Engineer: Our target is an amidohydrolase from Actinomycetota, and the binder is an 89-residue minibinder.

Target sequence: MATHPKKIIDAHCHIGEIPPWKFYDLEHPVKPTVYDYADTKQFVKRHMDYFKVERALAISNYGVPIHELSFDLNDVVMDAATSNDRILAAIWVSFLPRNAEMTRKALKLASESRVVALKTTFLLGGNPDPGTWDEETLALADEIFDVCEKHDLMFHFHTSPGGNSDINNFVPLVEKYGKRCKIYLVHFGGGVSGHIKLVPKFLQWVRDGYKVYTDTSWAVGFGARWLLTEIEKQGVGGDRVFFGSDEPWSDFDSEYWKLNGVRDISQELKERVFWQNYEEAYGTHA
Starting binder sequence: HRNRDDLSDLFDELEELVDDEDGNFEDVMRVIMKIMLELRKNGDDPKNKKLARKLAELLKLMMRAQHSDEDIDVMKDAISEVRDMFKGF

Here is the predicted structure of the unmutated complex.
């Protein structure tokens, strides 16, 4: 019988309505096909308390088009993090030059005590490979990474197979910035092809002194097992993996058992992933 | 009218990407977002609200499918349904 962890801390999950659907009638919001964590109260009740999640690093729902439609995107996560001591904030930023004003506004939040992370995505535009950046994008990226380094923030990057978010496009970004800034490759490369590309590279980056991190959210079950088994076998990277649910986009129960169901690794490593690595990274702040 | 012609062009691009052997979820989602931004230009129109709701549901399903290494082909019928809805308007 698998042992349950002593604590569960969710290092990557979402709060707020699912924008950018502002042209939905906000007085009559569309209910998502997933759970609705519209505000702090719903997030705490329907996610944290329901699953006994002690603490969470939360991210406002949705990426780049939200940034274009609303400069208040980060307001919901800031409200949550400042009103509830169980919640820390990741702040959305964008490398797209058309979002530079919004990004610079968001970066002013980096000094807030409850802000411990940045989040971006290339899912809906741009490319993480610095070799593709024009001068304006490079200048904005330098501003973002300077703030990230100054405040020792964890920088969350969506990864998924194919397209711009593919691990191959992140290799040069990690090699350029990953000794200065903590690079958190969310979803472990996403899918089978992402896991195959990332497992050997991830551990080599850790050995080479890069500040790389990842989580188990959306990982295919063999991918999480492979990474954790290699970590334990090689004795490296045990401080670099987090439990994340990506709720409400993914399902907590599936994400929980994907990690807790891994056989032939120590309970110690499971406890590190479920909560200890979070406390080492961000403190206990309770 | 210009807004409808722009939407028609975007739906044509969407179907072309879904039918492309090298198509991927990111490119398709990007075009869907362009369609939604175009719909916002006349966001009070009930037809545009209905299309936007359907496209938002599609995006959520696509994000879930993306992580399972599915081909974009699994979305062809759903995308065609939305285009048929637009054409009926």
């Amino acid at each position: 019988m698998a042992t349950h962890p002593k604590k569960i801390i969710d290092a990557h999950c979402h709060i707020g309505e699912i924008p950018p659907w502002k042209f939905y009638d906000l007085e009559h919001p569309v209910k998502p096909t997933v759970y609705d964590y519209a505000d702090t109260k719903q997030f705490v009740k329907r996610h944290m308390d329901y699953f006994k999640v002690e603490r969470a690093l939360a991210i406002s729902n949705y990426g780049v088009p939200i940034h274009e439609l609303s400069f208040d995107l980060n307001d919901v996560v800031m409200d949550a993090a400042t009103s509830n001591d169980r919640i820390l904030a990741a702040i959305w930023v964008s490398f797209l030059p058309r979002n530079a004003e919004m990004t610079r506004k968001a970066l002013k939040l980096a000094s807030e005590s409850r802000v411990v992370a940045l989040k971006t995505t290339f899912l809906l535009g741009g490319n993480p490979d610095p070799g593709t950046w024009d001068e304006e994008t490079l200048a904005l990226a330098d501003e973002i990474f300077d703030v990230c380094e100054k405040h020792d923030l964890m920088f969350h990057f969506h990864t998924s197979p194919g397209g711009n978010s593919d691990i191959n496009n992140f290799v040069p970004l990690v090699e350029k910035y990953g000794k200065r800034c903590k690079i958190y490759l969310v979803h472990f490369g996403g899918g089978v092809s992402g896991h195959i590309k990332l497992v050997p590279k991830f551990l080599q980056w850790v050995r080479d002194g890069y500040k790389v991190y990842t989580d188990t959210s959306w990982a295919v079950g063999f991918g999480a097992r492979w990474l954790l088994t290699e970590i334990e076998k090689q004795g490296v990277g045990g401080d670099r993996v987090f439990f994340g649910s990506d709720e409400p986009w993914s399902d907590f129960d599936s994400e929980y058992w994907k990690l807790n169901g891994v056989r032939d690794i120590s309970q110690e490593l499971k406890e590190r992933v479920f909560w200890q690595n979070y406390e080492e990274a961000y403190g206990t702040h309770a | 009218h210009r807004n409808r012609d722009d939407l028609s062009d975007l739906f044509d691009e969407l179907e072309e990407l879904v039918d492309d052997e090298d198509g991927n979820f990111e490119d398709v989602m990007r075009v869907i977002m362009k369609i939604m931004l175009e719909l916002r230009k006349n966001g009070d129109d009930p037809k545009n609200k209905k299309l936007a709701r359907k496209l938002a549901e599609l995006l959520k399903l696509m994000m879930r499918a993306q992580h399972s290494d599915e081909d974009i082909d699994v979305m062809k019928d759903a995308i065609s349904e939305v285009r048929d809805m637009f054409k009926g308007f």

Analyst: Structures and binding outcomes alike are computational estimates drawn from predicted interfaces; none of them has been measured.

Engineer: Take the binder's loop first, with glutamine in place of Asp69. What does Asp69 do, and how does the mutant fare?

Analyst: Asp69 lies against the target's Gly191 and hydrogen-bonds to the backbone of Val192 and Ser193. The mutant underperforms the working design in silico, so Asp69 stays. The model offers no reliable placement for Gln69, so its contacts can't be read. Glutamine is polar but uncharged, so the lost negative charge is a likely reason.

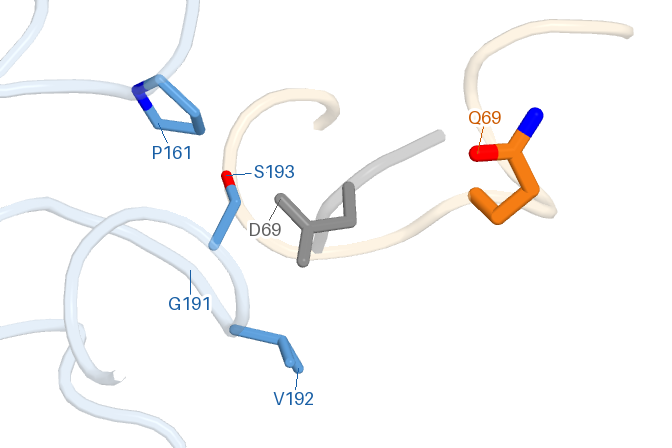
Glutamine in place of Asp69, laid onto the earlier design's pose, with the old side chain gray, the new one orange and the target's Pro161, Gly191, Val192 and Ser193 blue. Each close-up shows one of several predicted models, with close polar atoms joined by dashes; a bond that most other predictions lack is treated as absent in the text.

Engineer: Next, three substitutions together: isoleucine in place of Glu26, isoleucine in place of Arg30 and leucine in place of Ala52. What is at stake?

Analyst: Mostly Glu26, on helix 2. It packs against the target's Leu123, Gly163 and Asn164, and hydrogen-bonds to Ser165 and to the backbone of Asn164 and Ser165. Arg30, one turn along, only grazes the target around Leu123 to Gly125 and Asn164, while Ala52 on helix 3 has no lasting contact. In silico the mutant performs about level with the working design, which is kept. Its pose is too uncertain to show what the new side chains touch, so the contacts don't explain the tie.

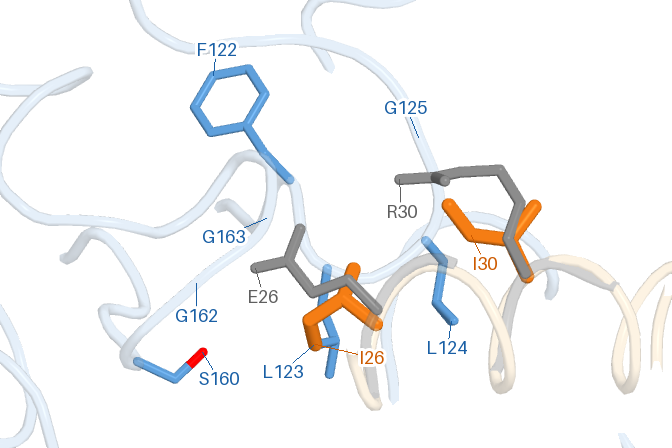
Isoleucine in place of Glu26 and of Arg30, laid onto the earlier design's pose, near the target's Phe122, Leu123, Leu124, Gly125, Ser160, Gly162 and Gly163.

Engineer: What about phenylalanine in place of Glu26, combined with threonine in place of Gln66?

Analyst: Glu26 has the hydrogen bonds just described, and Gln66, on helix 3, packs against the target's Ser160 and hydrogen-bonds to it. This mutant underperforms in silico, and the working design is unchanged. Again no dependable pose emerges. Phenylalanine can't replace a carboxylate's hydrogen bonds, which may contribute, but the two substitutions can't be separated.

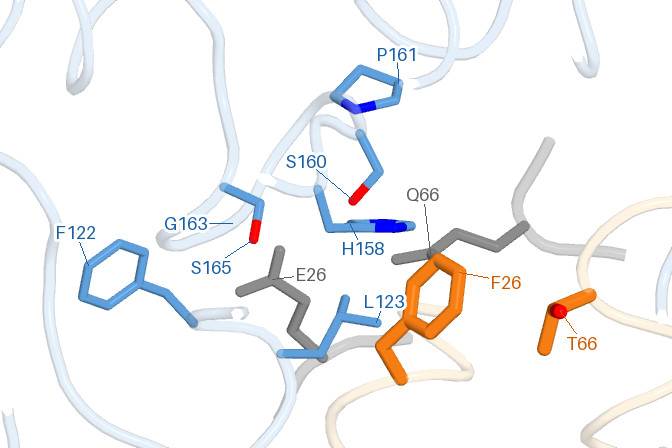
Phenylalanine in place of Glu26 and threonine in place of Gln66, near the target's Phe122, Leu123, His158, Ser160, Pro161, Gly163 and Ser165.

Engineer: Now valine in place of Met36, leucine in place of Arg53 and leucine in place of His67. Which of the three originals matter at the interface?

Analyst: Met36 makes only glancing contact with the target's Trp21. Arg53 packs against Tyr24 and Val30, and His67 sits against His187 and Trp218. Predicted performance is essentially the same as the working design's, so nothing is carried forward. With the new side chains not confidently placed, there is no contact-based explanation.

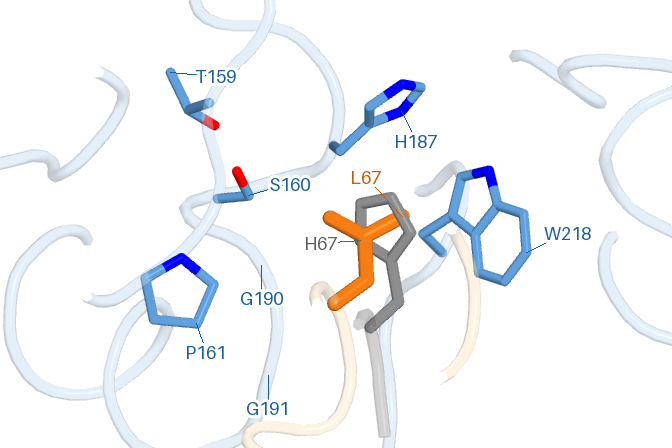
Leucine in place of His67, near the target's Thr159, Ser160, Pro161, His187, Gly190, Gly191 and Trp218.

Engineer: Then test that histidine alone, with threonine in place of His67.

Analyst: The contacts at risk are those with His187 and Trp218 of the target. The mutant neither outperforms nor underperforms the working design in silico by any clear margin, and His67 is retained. Thr67 has no trustworthy pose. The result suggests that, in this design, the histidine ring isn't essential.

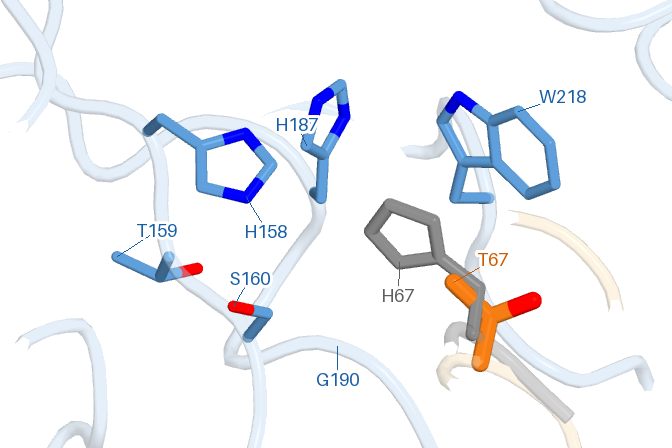
Threonine in place of His67, near the target's His158, Thr159, Ser160, His187, Gly190 and Trp218.

Engineer: Back to the loop, with glutamate in place of Asp69, plus valine in place of Ala56 on helix 3. What do the originals contribute?

Analyst: Ala56 packs against the target's Trp21, and Asp69 has its hydrogen bonds to the backbone of Val192 and Ser193. The double mutant outperforms in silico and becomes the working design. The pose shifts: Val56 now rests on Ile18, while Glu69 keeps both backbone hydrogen bonds, adds one to Ser193 itself and packs against Pro161. Elsewhere, Arg40 gains packing and a backbone hydrogen bond at Pro20, and Ala52 meets Trp21. Glutamate keeps the negative charge on a longer side chain, which may help, but the gain belongs to the pair.

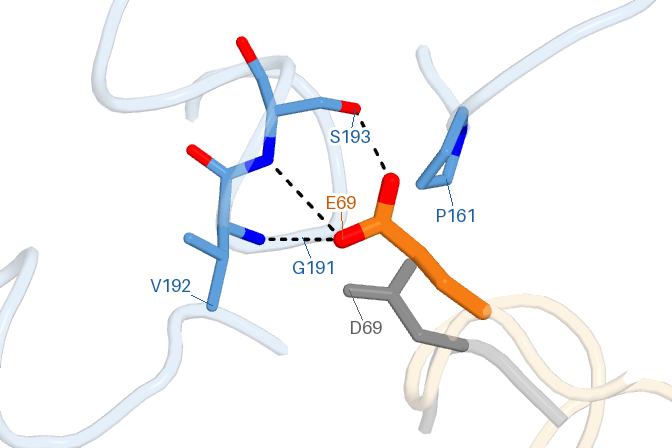
Glutamate in place of Asp69, near the target's Pro161, Gly191, Val192 and Ser193.

Engineer: On that new background, consider methionine in place of Gln66. What would be given up?

Analyst: A hydrogen bond to the target's Ser160. Even so, this mutant outperforms in silico, and Met66 joins the working design. The methionine packs against both Leu123 and Ser160. Met36 also reaches Pro19 and Arg64 hydrogen-bonds to the backbone of Trp249, though Arg40 loses its hydrogen bond at Pro20. As this is a single substitution, the gain is its own; a plausible reason is that a greasy side chain suits Leu123 better than a polar one.

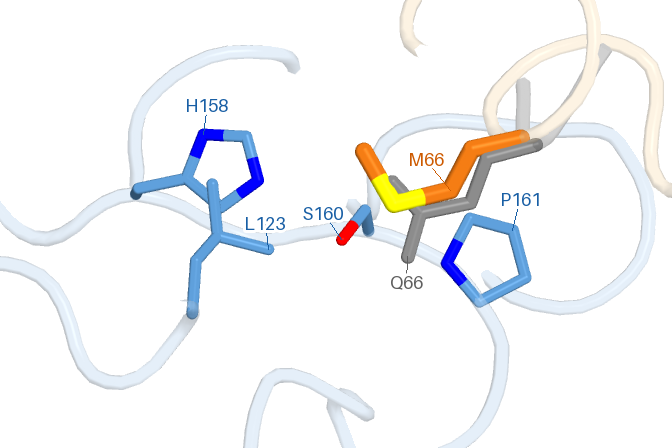
Methionine in place of Gln66, near the target's Leu123, His158, Ser160 and Pro161.

Engineer: Would a greasy residue also work in the loop, as leucine in place of Glu69?

Analyst: Glu69 is packing against Pro161 and Ser193, with hydrogen bonds to Ser193 and to the backbone of Val192 and Ser193. In silico, the leucine mutant underperforms, and Glu69 remains. Leu69 touches only Val192, and the pose moves. Met33 and Leu37 pick up Val64, and Val56 picks up Val34, but Met63 and Arg64 lose contacts at Trp249. Leucine can't make the glutamate's hydrogen bonds, which probably costs more than the new packing returns.

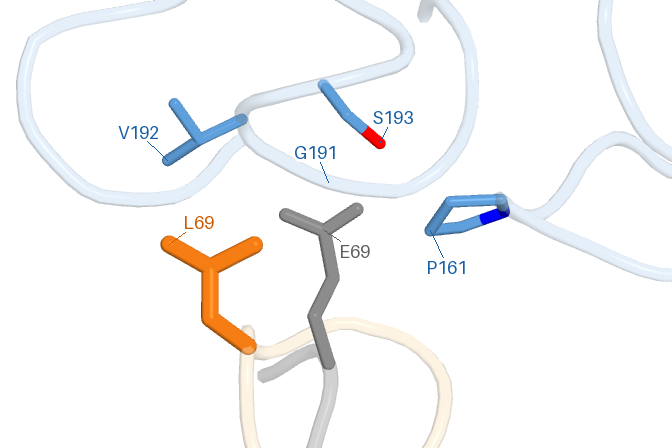
Leucine in place of Glu69, near the target's Pro161, Gly191, Val192 and Ser193.

Engineer: Here is a triple: phenylalanine in place of Met63, serine in place of His67 and alanine in place of Glu69.

Analyst: Met63 packs against the target's Trp218 and Trp249. His67 touches Ser160, His187, Gly190 and Trp218, and hydrogen-bonds to the backbone of Gly190. Glu69 has the role just described. The mutant underperforms by a wide margin in silico, leaving the working design as it was. Phe63 still meets both tryptophans, but Ser67 merely skims its surroundings and Ala69 has no steady contact. Arg64 also lets go of Trp218 and the Trp249 backbone. Lost polar contacts at 67 and 69 may explain much of this, though the three substitutions can't be ranked.

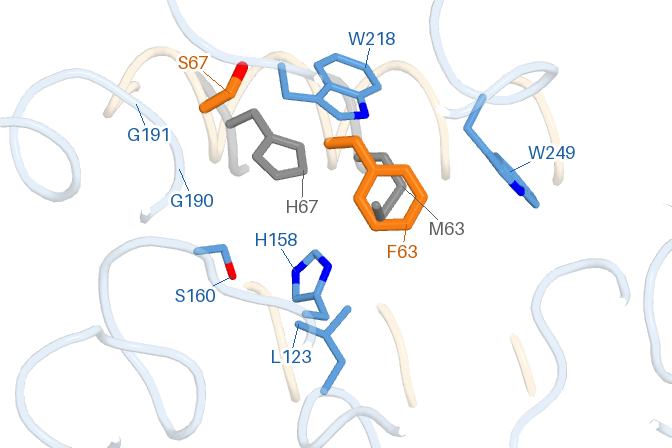
Serine in place of His67 and phenylalanine in place of Met63, near the target's Leu123, His158, Ser160, Gly190, Gly191, Trp218 and Trp249.

Engineer: And isoleucine at two places, replacing Met29 and Ala52?

Analyst: Met29, on helix 2, packs against the target's Leu123 and Leu124; Ala52 sits on Trp21. The result is a near tie in silico, so the working design stands. Ile29 has a looser hold on the two leucines, Ile52 still covers Trp21, and Lys60 loses a hydrogen bond to the backbone of Pro248. These changes don't add up to a clear reason for the tie.

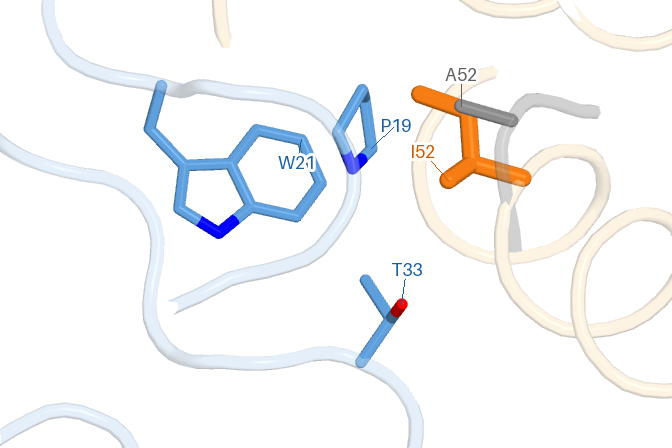
Isoleucine in place of Ala52, near the target's Pro19, Trp21 and Thr33.

Engineer: Another triple: alanine in place of Leu37, arginine in place of Lys60 and lysine in place of Arg64. What are the originals doing?

Analyst: Leu37 packs against the target's His67. Lys60 packs against Tyr35 and Trp249 and hydrogen-bonds to the backbone of Pro248. Arg64 packs on Trp218, hydrogen-bonds to the Trp249 backbone and forms a salt bridge with Asp251. Together the substitutions outperform in silico, giving a new working design. Arg60 takes over both the salt bridge and the Trp249 backbone hydrogen bond, keeps the one at Pro248 and packs on Val34. Lys64 keeps Trp218, and Ala37 touches Leu69. Some contacts of Glu26, Met36 and Arg40 disappear, while Met29 gains Tyr62. Arginine's positive charge may suit Asp251 better from position 60, but no single substitution can claim the gain.

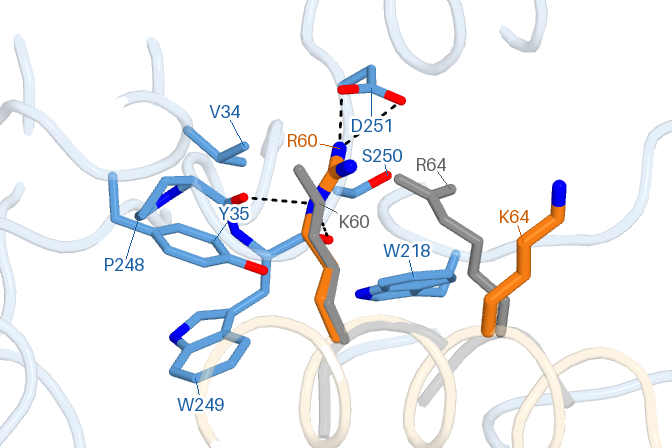
Arginine in place of Lys60 and lysine in place of Arg64, near the target's Val34, Tyr35, Trp218, Pro248, Trp249, Ser250 and Asp251.

Engineer: Glu26 has only been changed in company so far. What does threonine in place of Glu26 do alone?

Analyst: Glu26 still hydrogen-bonds to Ser165 and to the backbone of Asn164 and Ser165. The threonine mutant underperforms in silico, so the glutamate is kept. Thr26 holds on to Leu123 only. Met36 regains Pro19, Arg40 exchanges Pro20 for Trp21, and Arg60 gains a hydrogen bond to Tyr35, yet these don't compensate. The likely reason is the loss of Glu26's charged, hydrogen-bonding group.

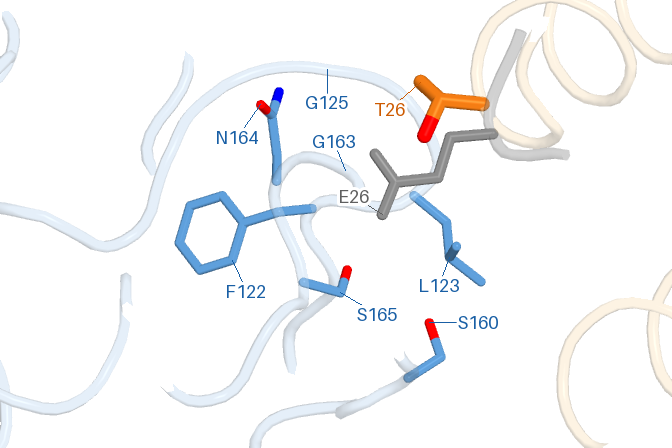
Threonine in place of Glu26, near the target's Phe122, Leu123, Gly125, Ser160, Gly163, Asn164 and Ser165.

Engineer: Suppose the charge is reversed, with lysine in place of Glu26, and histidine replaces Arg40.

Analyst: Arg40, on helix 2, packs against the target's Pro20; Glu26 is as before. In silico this pair underperforms, and neither substitution is adopted. Lys26 barely brushes Leu123 and Leu124, with none of the glutamate's hydrogen bonds, while His40 moves to Trp21. Met29 loses Tyr62, and Arg60 loses its hydrogen bond at Trp249. The reversed charge at 26 is a reasonable suspect, but His40 may share the blame.

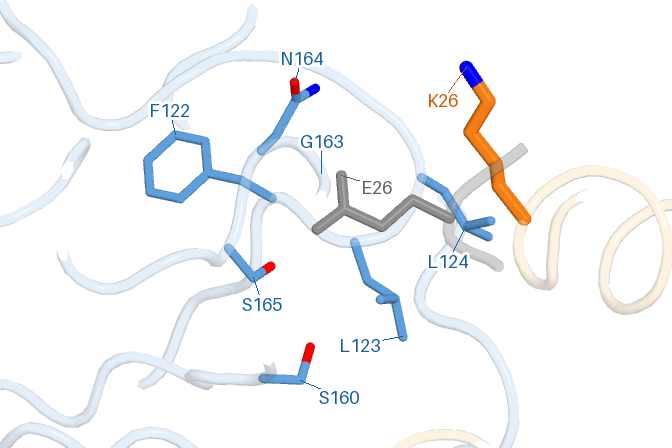
Lysine in place of Glu26, near the target's Phe122, Leu123, Leu124, Ser160, Gly163, Asn164 and Ser165.

Engineer: Then keep the charge, using aspartate in place of Glu26, with tyrosine in place of both Met33 and Arg40.

Analyst: Met33 packs against the target's Val64 and Leu124, and Arg40 against Pro20. The triple mutant underperforms in silico; the working design doesn't change. In a shifted pose, Asp26 touches just Leu123. Tyr33 meets Tyr62 and Leu124, and Tyr40 spreads over Pro19, Pro20 and Phe23, while Met29 and Ala52 lose contacts. Aspartate's shorter side chain may fail to reach the glutamate's partners, though the tyrosines could matter too.

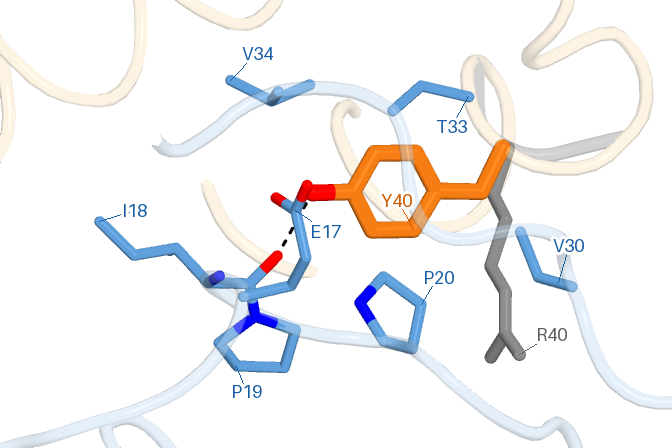
Tyrosine in place of Arg40, with the old binder laid onto the new pose, near the target's Glu17, Ile18, Pro19, Pro20, Val30, Thr33 and Val34.

Engineer: What if lysine returns in place of Arg60, with phenylalanine in place of His67?

Analyst: Arg60 holds the salt bridge with Asp251 and the hydrogen bonds to the backbone of Pro248 and Trp249. His67 packs around His187, Gly190 and Trp218, and hydrogen-bonds to the Gly190 backbone. The mutant is roughly equal to the working design in silico, and isn't carried forward. Lys60 keeps only the Pro248 hydrogen bond and packs on Trp249. Phe67 loses its hydrogen bond but also covers His158 and Ser160. Wider aromatic packing may offset the lost polar contacts.

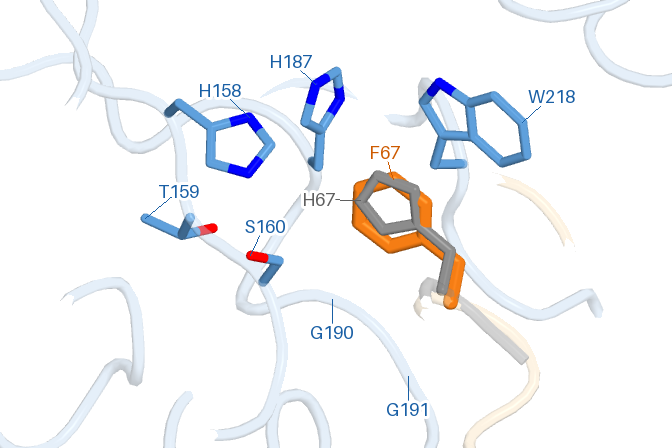
Phenylalanine in place of His67, near the target's His158, Thr159, Ser160, His187, Gly190, Gly191 and Trp218.

Engineer: Now tryptophan in place of Glu26, tyrosine in place of Met29 and histidine in place of Arg60.

Analyst: This touches Glu26's hydrogen bonds, Met29's packing on the target's Tyr62, Leu123 and Leu124, and Arg60's salt bridge. Predicted performance falls sharply: the mutant far underperforms, and the working design is retained. No confident placement is available for the new residues. Losing the glutamate's charge and adding bulk may both hurt, but the shares can't be assigned.

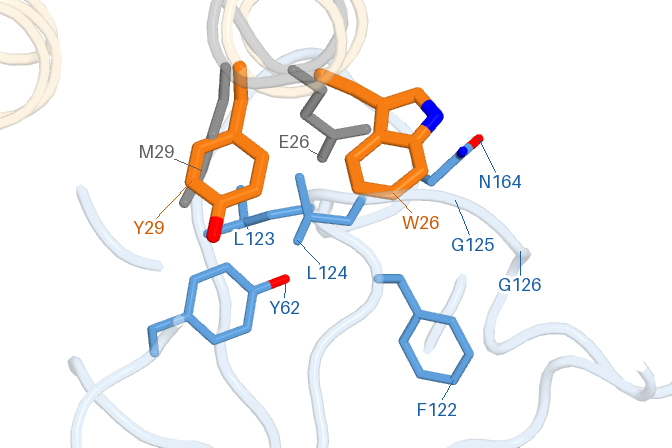
Tryptophan in place of Glu26 and tyrosine in place of Met29, laid onto the earlier design's pose, near the target's Tyr62, Phe122, Leu123, Leu124, Gly125, Gly126 and Asn164.

Engineer: And tyrosine in place of Met33, histidine in place of Lys64 and phenylalanine in place of His67?

Analyst: Met33 packs against Val64 and Leu124 of the target, Lys64 against Trp218, and His67 against His187, Gly190 and Trp218, with its backbone hydrogen bond at Gly190. In silico the mutant comes out about even, so the working design holds. Tyr33 rests on Ile66 and Leu124, His64 stays on Trp218, and Phe67 adds Ser160 and Pro161. Met29 loses two contacts as Arg40 and Glu69 each gain one. Aromatic packing may again make up for the lost hydrogen bond.

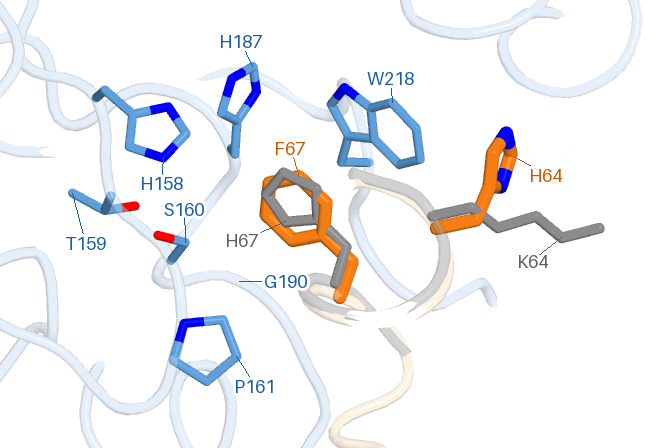
Phenylalanine in place of His67 and histidine in place of Lys64, near the target's His158, Thr159, Ser160, Pro161, His187, Gly190 and Trp218.

Engineer: So which design stands at the end?

Analyst: The one with alanine at 37, valine at 56, arginine at 60, lysine at 64, methionine at 66 and glutamate at 69. It outperforms the starting design by a wide margin in silico, with a confidently predicted interface.

Final binder sequence: HRNRDDLSDLFDELEELVDDEDGNFEDVMRVIMKIMAELRKNGDDPKNKKLARKLVELLRLMMKAMHSEEDIDVMKDAISEVRDMFKGF

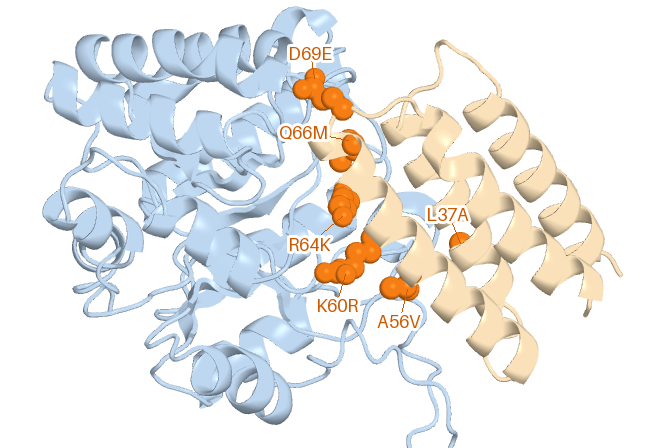
The whole final complex, with the target pale blue, the binder pale orange and the side chains that differ from the start shown as orange spheres.

Engineer: What does this target want from a binder?

Analyst: The predictions favor an acidic side chain at each of two polar patches. At position 69, glutamate serves the Val192 and Ser193 patch; neutral glutamine and leucine each underperform alone. At 26, glutamate serves Asn164 and Ser165. Threonine alone underperforms there, and the mutants carrying phenylalanine, lysine, aspartate or tryptophan do too, though each has other changes. The isoleucine triple, level with the starting design, is a reason for some caution.

Between those patches, position 66 favors greasy methionine against Leu123. Methionines at 29 and 33 line the nearby surface of Tyr62, Val64, Leu123 and Leu124, but substitutions there were never tested alone.

Near Asp251, a positive charge at 60 looks useful. Arginine arrives with a winning triple, yet lysine is part of a tie, so arginine's advantage is unproven. Position 64 needs to cover Trp218, and both lysine and histidine do so. Valine at 56 and alanine at 37 also come from winning combinations, without separate proof.

Position 67 is forgiving: threonine alone ties, as do mutants containing leucine or phenylalanine, although serine appears in a triple that fails badly. What the predictions advise against most clearly is giving up the acidic group at 69 or, in the later design, at 26.